Walking through a computed antibody optimization against an archaeal winged helix-turn-helix protein

The target is an ArnR1-like winged helix-turn-helix domain-containing protein from Candidatus Bathyarchaeota archaeon, and the sequence shown may be one domain of it. The binder is an antibody Fv, a heavy-chain and a light-chain variable domain. Every structure and outcome below was computed, not measured: each effect came from comparing a structure prediction model's interface scores. Whether any of these designs really binds is unknown.

Target sequence: MVDGLAGKRRGRIEIMMDILDRASKGMNKTDIGYGANLNLNMVNGYLPLLMKRGLIVRVDGETGDIFRITQKGRKVLKNYREIEKIT

Starting design, heavy chain and light chain: VH: EVQLVESGPALVKPTQTLTLTCSFSGFSLSTTYAIVSWIRQPPGKALEWLALIDTDGDSDYITYSSSLKTRLTISKDTSKSQVVLTMTNMDPVDTATYYCARVEVTGTTIRRIFDLWGRGTLVTVSS VL: QPVLTQPPSASGTPGQRVTISCSGSSSNIGSYYASWYQQVPGTAPKLLIYGNNKRPSGVPDRFSGSKSATSASLAISGLQSEDEADYYCAAPAGRYSLGAVFGGGTKLTVL

This is the structural model for those sequences.
Amino acid sequence: MVDGLAGKRRGRIEIMMDILDRASKGMNKTDIGYGANLNLNMVNGYLPLLMKRGLIVRVDGETGDIFRITQKGRKVLKNYREIEKIT
Amino acid sequence: EVQLVESGPALVKPTQTLTLTCSFSGFSLSTTYAIVSWIRQPPGKALEWLALIDTDGDSDYITYSSSLKTRLTISKDTSKSQVVLTMTNMDPVDTATYYCARVEVTGTTIRRIFDLWGRGTLVTVSS
Amino acid sequence: QPVLTQPPSASGTPGQRVTISCSGSSSNIGSYYASWYQQVPGTAPKLLIYGNNKRPSGVPDRFSGSKSATSASLAISGLQSEDEADYYCAAPAGRYSLGAVFGGGTKLTVL
Repeated sequence: MVDGLAGKRRGRIEIMMDILDRASKGMNKTDIGYGANLNLNMVNGYLPLLMKRGLIVRVDGETGDIFRITQKGRKVLKNYREIEKIT
Repeated sequence: EVQLVESGPALVKPTQTLTLTCSFSGFSLSTTYAIVSWIRQPPGKALEWLALIDTDGDSDYITYSSSLKTRLTISKDTSKSQVVLTMTNMDPVDTATYYCARVEVTGTTIRRIFDLWGRGTLVTVSS
Repeated sequence: QPVLTQPPSASGTPGQRVTISCSGSSSNIGSYYASWYQQVPGTAPKLLIYGNNKRPSGVPDRFSGSKSATSASLAISGLQSEDEADYYCAAPAGRYSLGAVFGGGTKLTVL
């Protein structure tokens, strides 16, 4: 798996923010993994962490989990993107 | 006790714009997360879902009925604990009781159901 | 025309069991949880069943829900006069949508 451009690896926080961005409209695990360039094991590791911190919620779905960013998560993502622009 | 209360005009003339307000009591949108939907019911007829708002204006978190999308605008003012629905170009067929309702959120799960409803407000569209 | 189809009426006598059907498609009931709402005349709807077959606190266990393929069913056992109401099924409007589609409603008369 290649994280980012020119072989640069993403840090843990950058991966979490990429997941939040993909979950902005609600998305299943597979589509989050594809959009954030993560395998299923990584998605399964990060999603519970993001949920425990109140940054993602599960939307009740019979045929698979749907994950959607919370208002708190969106504020965190916005602040991260603003800080990223400065650095 | 949490309650939703709809308010707005009882009578609207054809072509006018309807503005309805859903107010929370016993609950503050400034401190507590809530997702609000509008649903209407013409007299003697079925429920019809209209619109939903999750955040204060982020379009990714606003959803409209596809058939009415061009006539509807929804907004949320957390400081006033209010949600506002605007519907343009009213017609007699739009005569209905308009309800606001809360989408259930339990912990880290959103259930796509309405667990709390206002009493409704009747809007008659007539000359 | 409602996306979800219900019989317009149903009836039973006190103590009997009545079922109300809700016919949908793979685009709604076949893919997403069904829910049911009770509306006593002159009042707002009230959540009766969610997650196909679960009752919120305060709903008597004589109300039960089920789902098979693209159809949902509400059953009321031990029918009582206060069960006379309109009943609506509902489902999510789409895969990622928090919106809903409703059935046309069933008017239940207790004879």

Numbering is sequential along each chain. Watch the labels, because target D60 and heavy-chain D60 are different residues.

The site mixes charge and grease. Target R58, R68, R74, K25 and K78 are basic, D60 and E62 are acidic, and V57, V59, I66, M27 and M51 are nonpolar. In the starting model, heavy-chain D54 and D58 formed salt bridges with R68 and R74, and heavy-chain Y61 sat against R68 and I69. Heavy-chain I110 packed on V57 and V59. On the other side, light-chain Y33, N52 and K67 gathered around E62, while light-chain Y96 covered G26, M27 and I66.

Trial 1 combined heavy-chain D60->E with light-chain L98->Q. The modeled complex suggests that this pair loosens binding to the target, so the starting design stayed in place. D60, in CDR-H2, had only grazed target K25 and R74, and L98, in CDR-L3, had only brushed V59 and R68. Neither replacement settled into a confident position. Glutamate keeps the negative charge, so its extra length may matter, but the glutamine could equally be at fault.

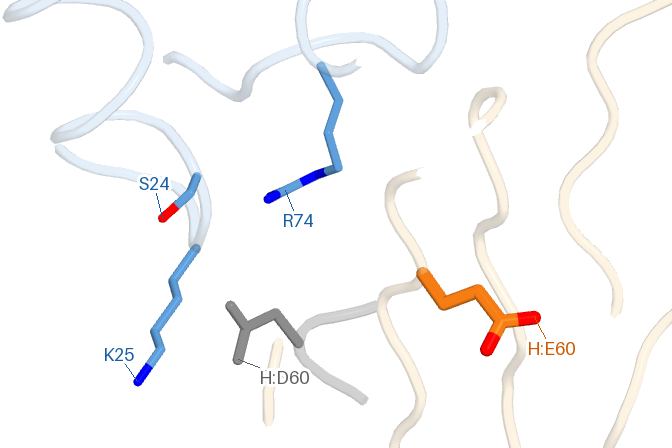
Heavy-chain D60->E laid onto the earlier design's pose, near target S24, K25 and R74, with the old side chain gray, the new one orange and the target blue. Dashes in these pictures mark polar contacts in a single prediction; some don't hold up in repeat predictions, and the text doesn't count them.

Trial 2. Mutations: heavy-chain D60->S and light-chain Y33->M | predicted binding call: weakened relative to the best design so far, which was kept. Y33, in CDR-L1, had packed on target D60, G61 and E62; the model could not place M33 reliably, nor S60 in CDR-H2. Methionine has no aromatic ring to lay against that loop, which may have hurt, but the serine also gave up a negative charge near K25 and R74.

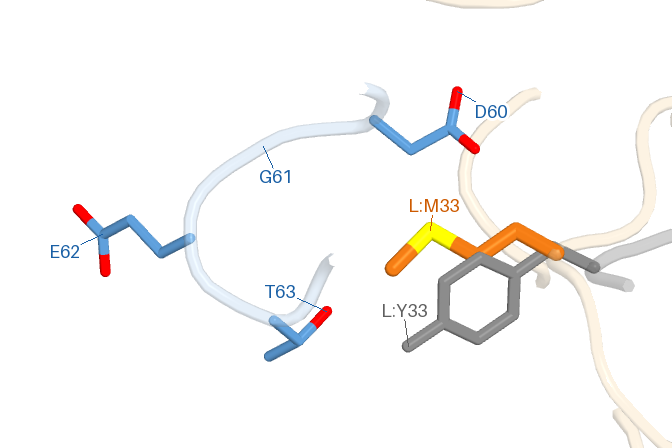
Light-chain Y33->M with target D60, G61, E62 and T63.

Trial 3 paired heavy-chain Y61->F with light-chain L98->G. The interaction made by this variant is predicted to lose a great deal of strength against the best design so far, which was kept. In CDR-H2, Y61 had packed on target R68 and I69 and hydrogen-bonded to R74 and to the backbone of I69. Phenylalanine lacks the hydroxyl and cannot make those side-chain hydrogen bonds, a likely part of the loss. Neither F61 nor G98 was placed confidently, and the two effects can't be separated.

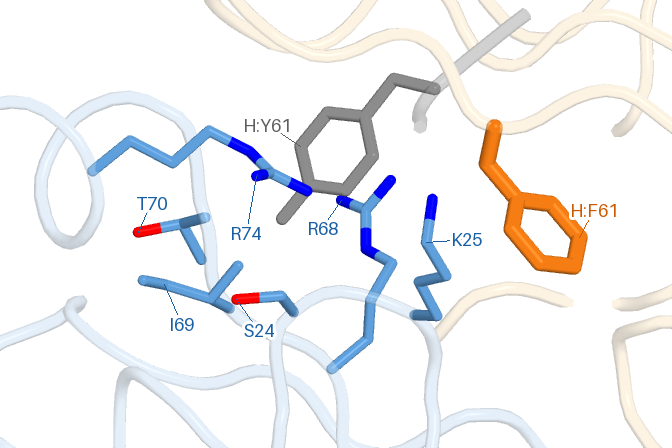
Heavy-chain Y61->F with target S24, K25, R68, I69, T70 and R74.

Trial 4 tested heavy-chain Y61->D by itself. With this mutation, the binder is expected to bind about as tightly, and the best design so far was not replaced. The tyrosine's packing on R68 and I69 and its hydrogen bonds gave way to salt bridges from D61 to target R68 and R74. A negative charge between two arginines probably made up for what the ring had supplied.

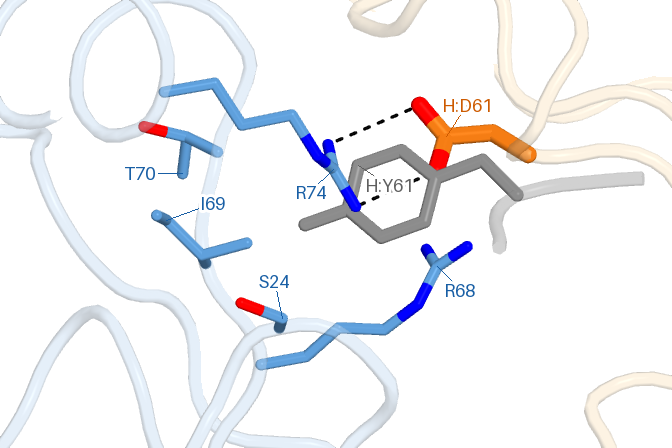
Heavy-chain Y61->D with target S24, R68, I69, T70 and R74.

Trial 5 changed only light-chain N52->Q. Owing to this mutation, the complex is predicted to weaken, and it was not carried forward. N52, in CDR-L2, had hydrogen-bonded to target E62, whereas Q52 found no dependable position. Both side chains end in the same amide, so the extra length of glutamine is the likely problem.

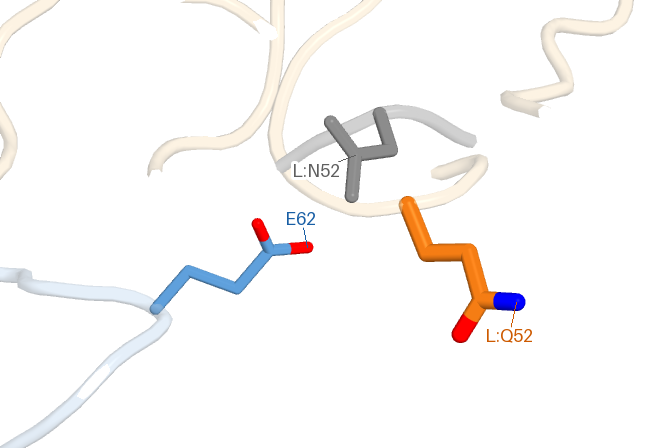
Light-chain N52->Q laid onto the earlier design's pose, with target E62.

Trial 6 was light-chain Y96->H alone. The modeled complex suggests that it leaves binding to the target about the same, so the best design so far stood. In CDR-L3, Y96 had packed on target G26, M27 and I66; the smaller H96 only skimmed G26 and I66. Light-chain R95 next door now packed on I66, which may have covered some of the lost contact.

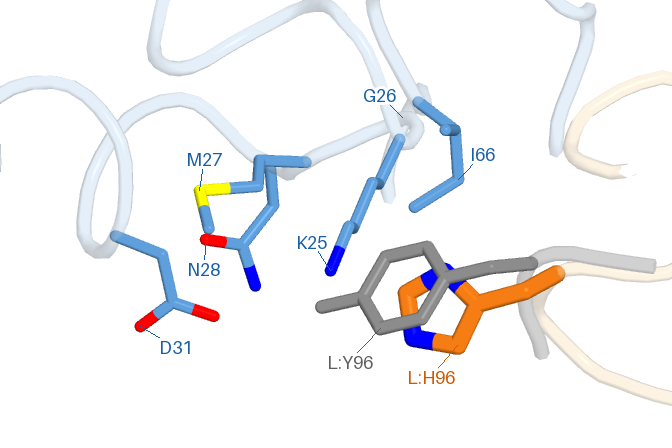
Light-chain Y96->H with target K25, G26, M27, N28, D31 and I66.

Trial 7. Mutations: heavy-chain Y61->W and heavy-chain I110->T | predicted binding call: much weakened relative to the best design so far, which was retained. Y61 held the R68, I69 and R74 contacts already described. I110, in CDR-H3, had packed on target V57 and V59, with its backbone hydrogen-bonded to the backbones of R58 and D60. Neither new residue had a trustworthy pose. Threonine is smaller and more polar than isoleucine, a poor match for two valines, but the bulkier tryptophan may share the blame.

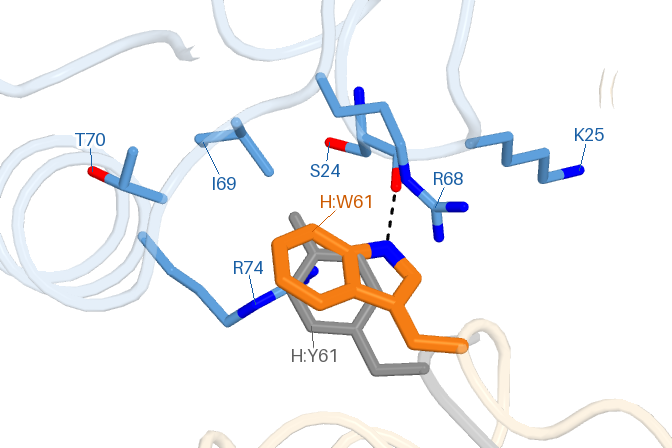
Heavy-chain Y61->W with target S24, K25, R68, I69, T70 and R74.

Trial 8 joined heavy-chain D60->G with light-chain Y96->W. The interaction made by this variant is predicted to lose strength against the best design so far, which was kept. D60 had made only slight contact with target K25 and R74, and Y96 had packed on G26, M27 and I66. The model was unsure where either new residue belonged. Glycine has no side chain to offer the basic residues, while tryptophan is larger than tyrosine; either could be responsible.

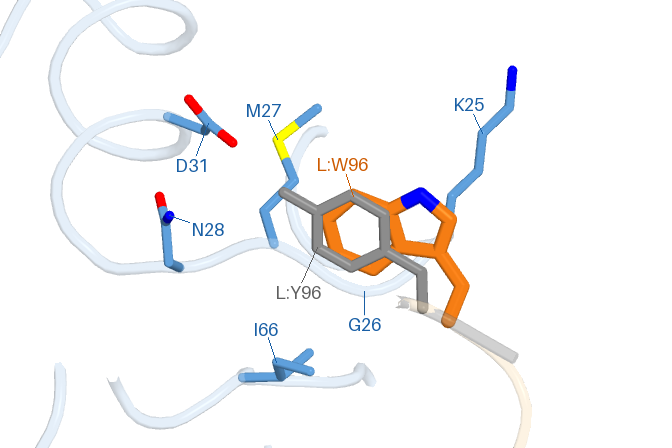
Light-chain Y96->W with target K25, G26, M27, N28, D31 and I66.

Trial 9 was light-chain Y96->R alone. With this mutation, the binder is expected to bind about as tightly, and the best design so far remained. R96 swapped the tyrosine's packing for a side-chain hydrogen bond to the backbone of target G26. Elsewhere, heavy-chain D56 packed on Q71 and hydrogen-bonded to its backbone, and heavy-chain T109 packed on D60, while heavy-chain Y61 lost its packing on I69. These gains and losses may roughly cancel.

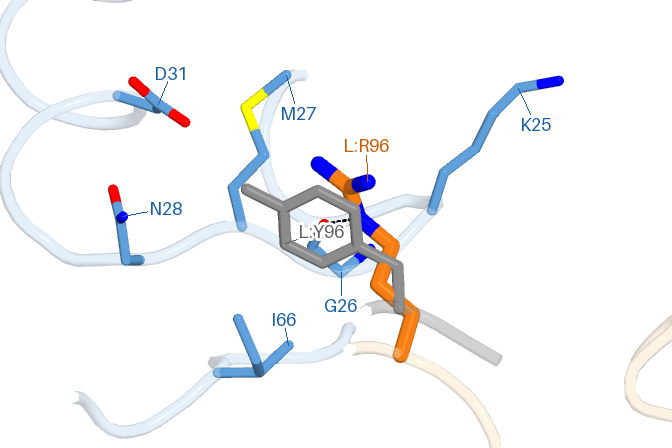
Light-chain Y96->R with target K25, G26, M27, N28, D31 and I66.

Trial 10 made two light-chain changes, Y33->H and Y96->N. Owing to them, the complex is predicted to weaken, so neither was kept. Y33 had covered target D60, G61 and E62, and Y96 had covered G26, M27 and I66; both replacements lacked a firm pose. Each is smaller than tyrosine, so lost packing surface is a reasonable guess, with no way to divide the effect.

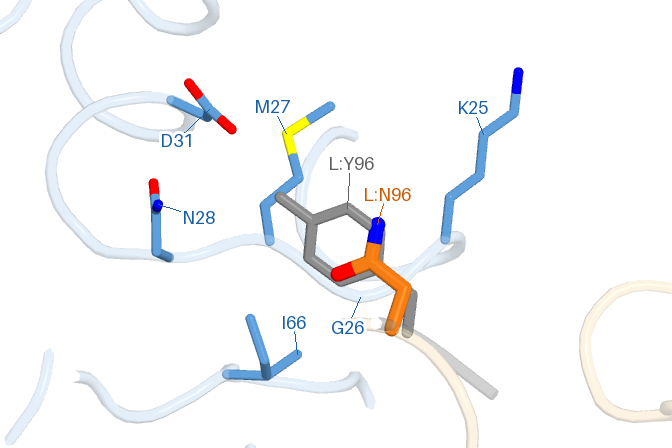
Light-chain Y96->N with target K25, G26, M27, N28, D31 and I66.

Trial 11 combined heavy-chain I110->F with light-chain R95->Y. The modeled complex suggests that this pair greatly loosens binding to the target, and the best design so far was kept. I110 had its packing on V57 and V59 and its backbone hydrogen bonds; R95, in CDR-L3, had only light contact with target N28, D31 and I66. Neither new side chain was confidently placed. A large aromatic ring may not fit where isoleucine did, though the lost arginine could also matter.

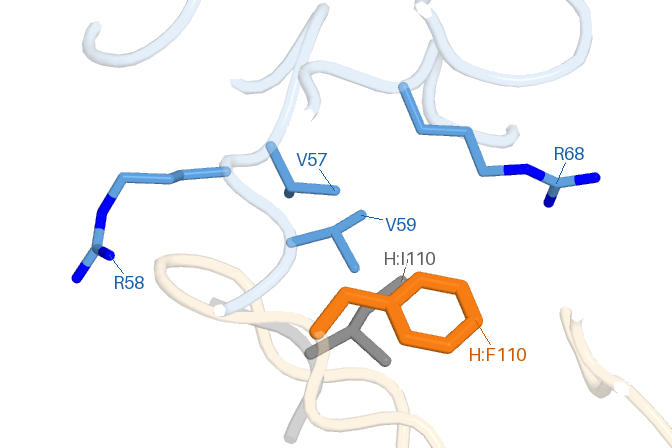
Heavy-chain I110->F with target V57, R58, V59 and R68.

Trial 12. Mutation: light-chain Y32->F | predicted binding call: improved relative to the best design so far. It was carried forward as the new best. In CDR-L1, Y32 had just touched target E62, and F32 did no more. The one listed gain was light-chain R95 packing on I66. Removing a hydroxyl makes this position less polar, but the contacts don't really explain the improvement.

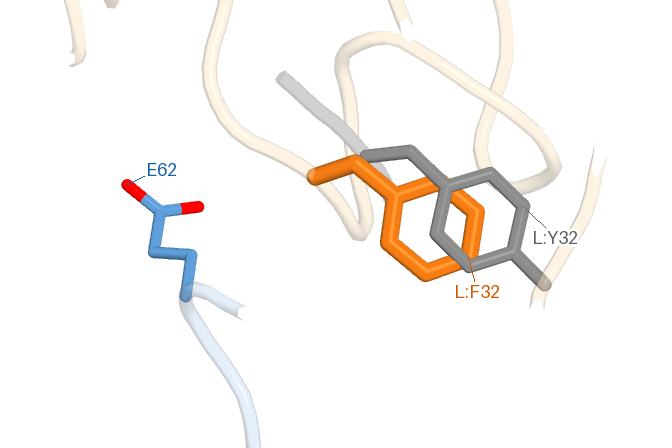
Light-chain Y32->F with target E62.

Trial 13, built on that design, paired heavy-chain D60->L with light-chain Y33->E. The interaction made by this variant is predicted to lose a great deal of strength against the best design so far, which was kept. Heavy-chain D60 now packed on target R74 and formed a salt bridge with it, which leucine cannot do. Y33 still covered D60, G61 and E62, where glutamate would bring a negative charge toward two acids. Both changes look unfavorable on charge, but neither residue was placed with confidence.

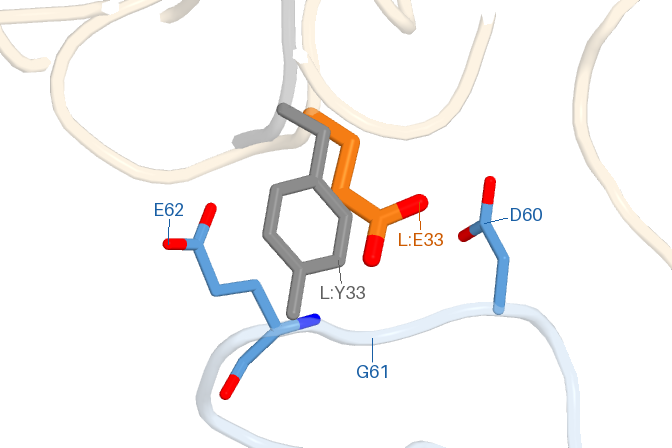
Light-chain Y33->E with target D60, G61 and E62.

Trial 14 combined heavy-chain Y33->H with heavy-chain I110->L. With these mutations, the binder is expected to bind more tightly, and the pair became the new best design. H33, in CDR-H1, grazed target Q71, where Y33 had no steady contact. L110 kept all of isoleucine's packing on V57 and V59 and its backbone hydrogen bonds, as expected for a nonpolar side chain of similar size. Light-chain Y96 gained packing on M27, yet heavy-chain D60 lost its packing and salt bridge with R74, and heavy-chain Y61 lost its hydrogen bond to the backbone of I69. The contact changes alone don't account for the gain.

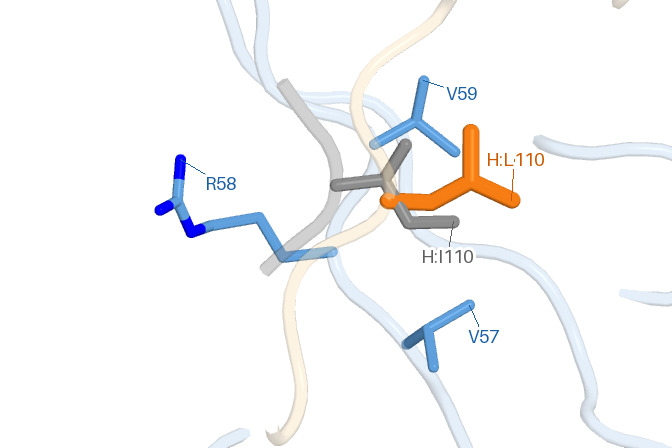
Heavy-chain I110->L with target V57, R58 and V59.

Trial 15 made light-chain Y33->E and N52->G together. Owing to them, the complex is predicted to weaken, and the best design so far stayed. E33 only grazed target D60, and G52 lost the hydrogen bond to E62. New contacts appeared: heavy-chain T109 packed on G61, and heavy-chain R112 and light-chain R95 formed salt bridges with target D60 and D65. Against that, heavy-chain T109 lost its hydrogen bond to R58, L110 its packing on V59, and R111 its salt bridge with D60. An acid near D60 and E62 is probably unwelcome, but the glycine contributes too much doubt to be sure.

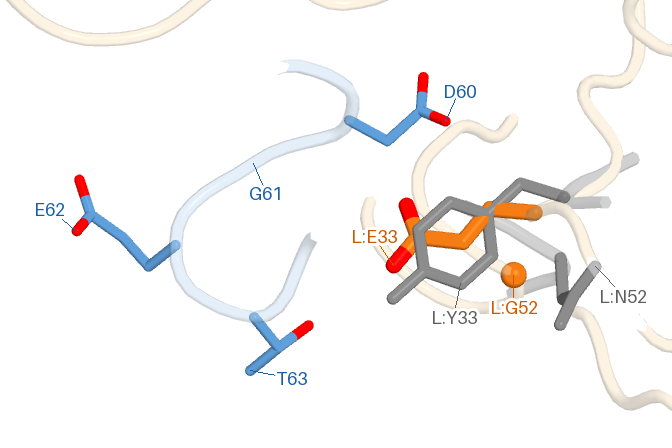
Light-chain Y33->E and N52->G with target D60, G61, E62 and T63.

Trial 16 joined heavy-chain T32->S with heavy-chain D56->L. The modeled complex suggests that this pair tightens binding to the target, and it was carried forward as the new best. S32, in CDR-H1, lightly touched Q71, where T32 had no steady contact. In CDR-H2, D56 had packed on Q71, while L56 packed on T70 instead. Heavy-chain H33 now packed on Q71. The added packing may help, but the two mutations were never separated.

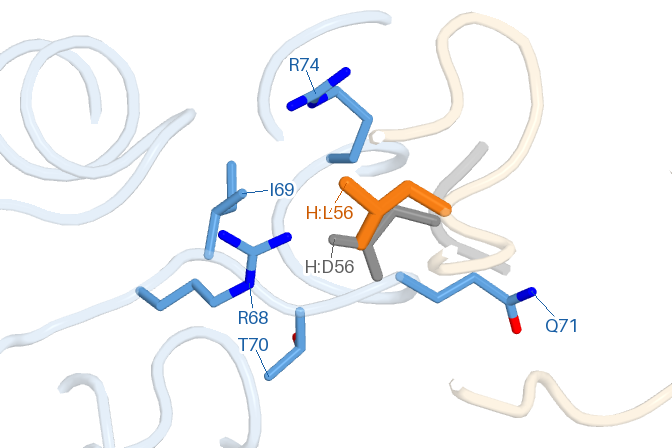
Heavy-chain D56->L with target R68, I69, T70, Q71 and R74.

Trial 17. Mutations: heavy-chain S32->H and heavy-chain D58->W | predicted binding call: much weakened relative to the best design so far, which was retained. D58, in CDR-H2, had packed on target K78 and formed a salt bridge with it; W58 had no steady contact. H32 lost the slight touch on Q71, and the backbone hydrogen bond from heavy-chain T55 to Q71 disappeared. Tryptophan has no charge to pair with a lysine, the likeliest single reason.

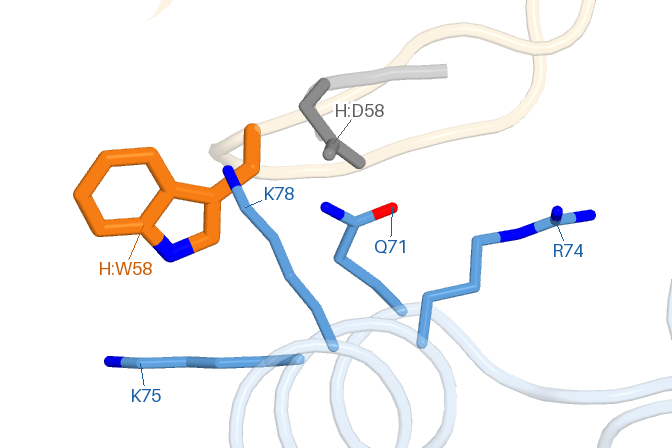
Heavy-chain D58->W with target Q71, R74, K75 and K78.

Trial 18 combined heavy-chain L110->Y with light-chain R95->F. The interaction made by this variant is predicted to lose a great deal of strength against the best design so far, which was kept. L110 had packed on V57 and V59, and the side chain of R95 had hydrogen-bonded to the backbone of target T63. Neither replacement had a confident pose. Tyrosine's larger ring may not fit against the valines, and phenylalanine cannot make the arginine's hydrogen bond, so either change could be costly.

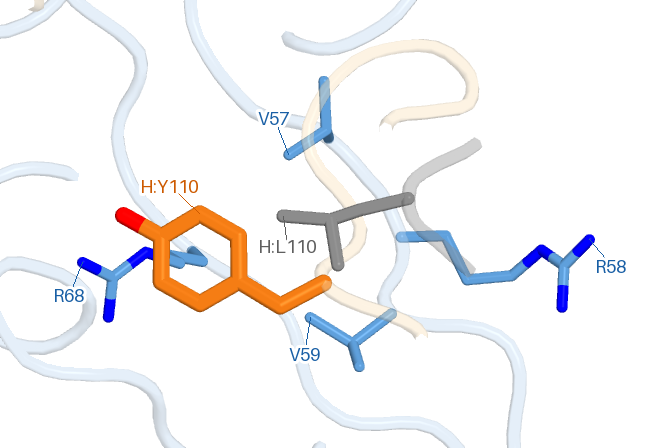
Heavy-chain L110->Y laid onto the earlier design's pose, with target V57, R58, V59 and R68.

The overall best was therefore the design from trial 16, predicted to bind far better than the start. It carries light-chain Y32->F and heavy-chain T32->S, Y33->H, D56->L and I110->L.

Final design, heavy chain and light chain: VH: EVQLVESGPALVKPTQTLTLTCSFSGFSLSTSHAIVSWIRQPPGKALEWLALIDTLGDSDYITYSSSLKTRLTISKDTSKSQVVLTMTNMDPVDTATYYCARVEVTGTTLRRIFDLWGRGTLVTVSS VL: QPVLTQPPSASGTPGQRVTISCSGSSSNIGSFYASWYQQVPGTAPKLLIYGNNKRPSGVPDRFSGSKSATSASLAISGLQSEDEADYYCAAPAGRYSLGAVFGGGTKLTVL

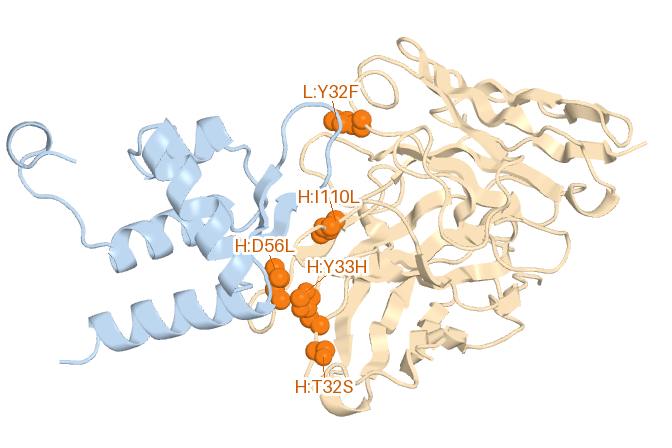
The whole final complex, with the target pale blue, the binder pale orange and the side chains that differ from the start shown as orange spheres.

So what does this target want from a binder? The predictions favor acids in CDR-H2 facing the basic patch: in the final model, heavy-chain D54 pairs with R68 and D58 with K78. Swapping D58 for tryptophan went with a large predicted loss, though alongside another mutation. At heavy-chain 61, tyrosine or aspartate served about equally; phenylalanine and tryptophan appeared only in poor pairs. Heavy-chain D60 is less clear: every replacement sat in a weaker pair, yet the design improved even after D60 lost its salt bridge.

At heavy-chain 110, the predictions favor a mid-sized aliphatic side chain against V57 and V59. Isoleucine and leucine both kept that packing, while threonine, phenylalanine and tyrosine all came in much weaker pairs. Nearby, a leucine at heavy-chain 56 and a histidine at 33 can pack on T70 and Q71, though each arrived with a partner.

On the light chain, asparagine at 52 is the best supported choice for reaching E62, since glutamine alone weakened the prediction. Keeping tyrosine at 33 looks sensible, as methionine, histidine and glutamate all sat in weaker combinations, and K67 adds a salt bridge with E62. Phenylalanine at 32 helped by itself, for reasons the contacts don't show. Position 96 is forgiving: histidine and arginine each held their own, though tryptophan and asparagine came in weaker pairs. Arginine at 95 is worth keeping, with the caution that its aromatic replacements were never tested alone. Above all, avoid uncharged residues where an acid meets the basic patch, and bulky rings or small polar groups against the two valines.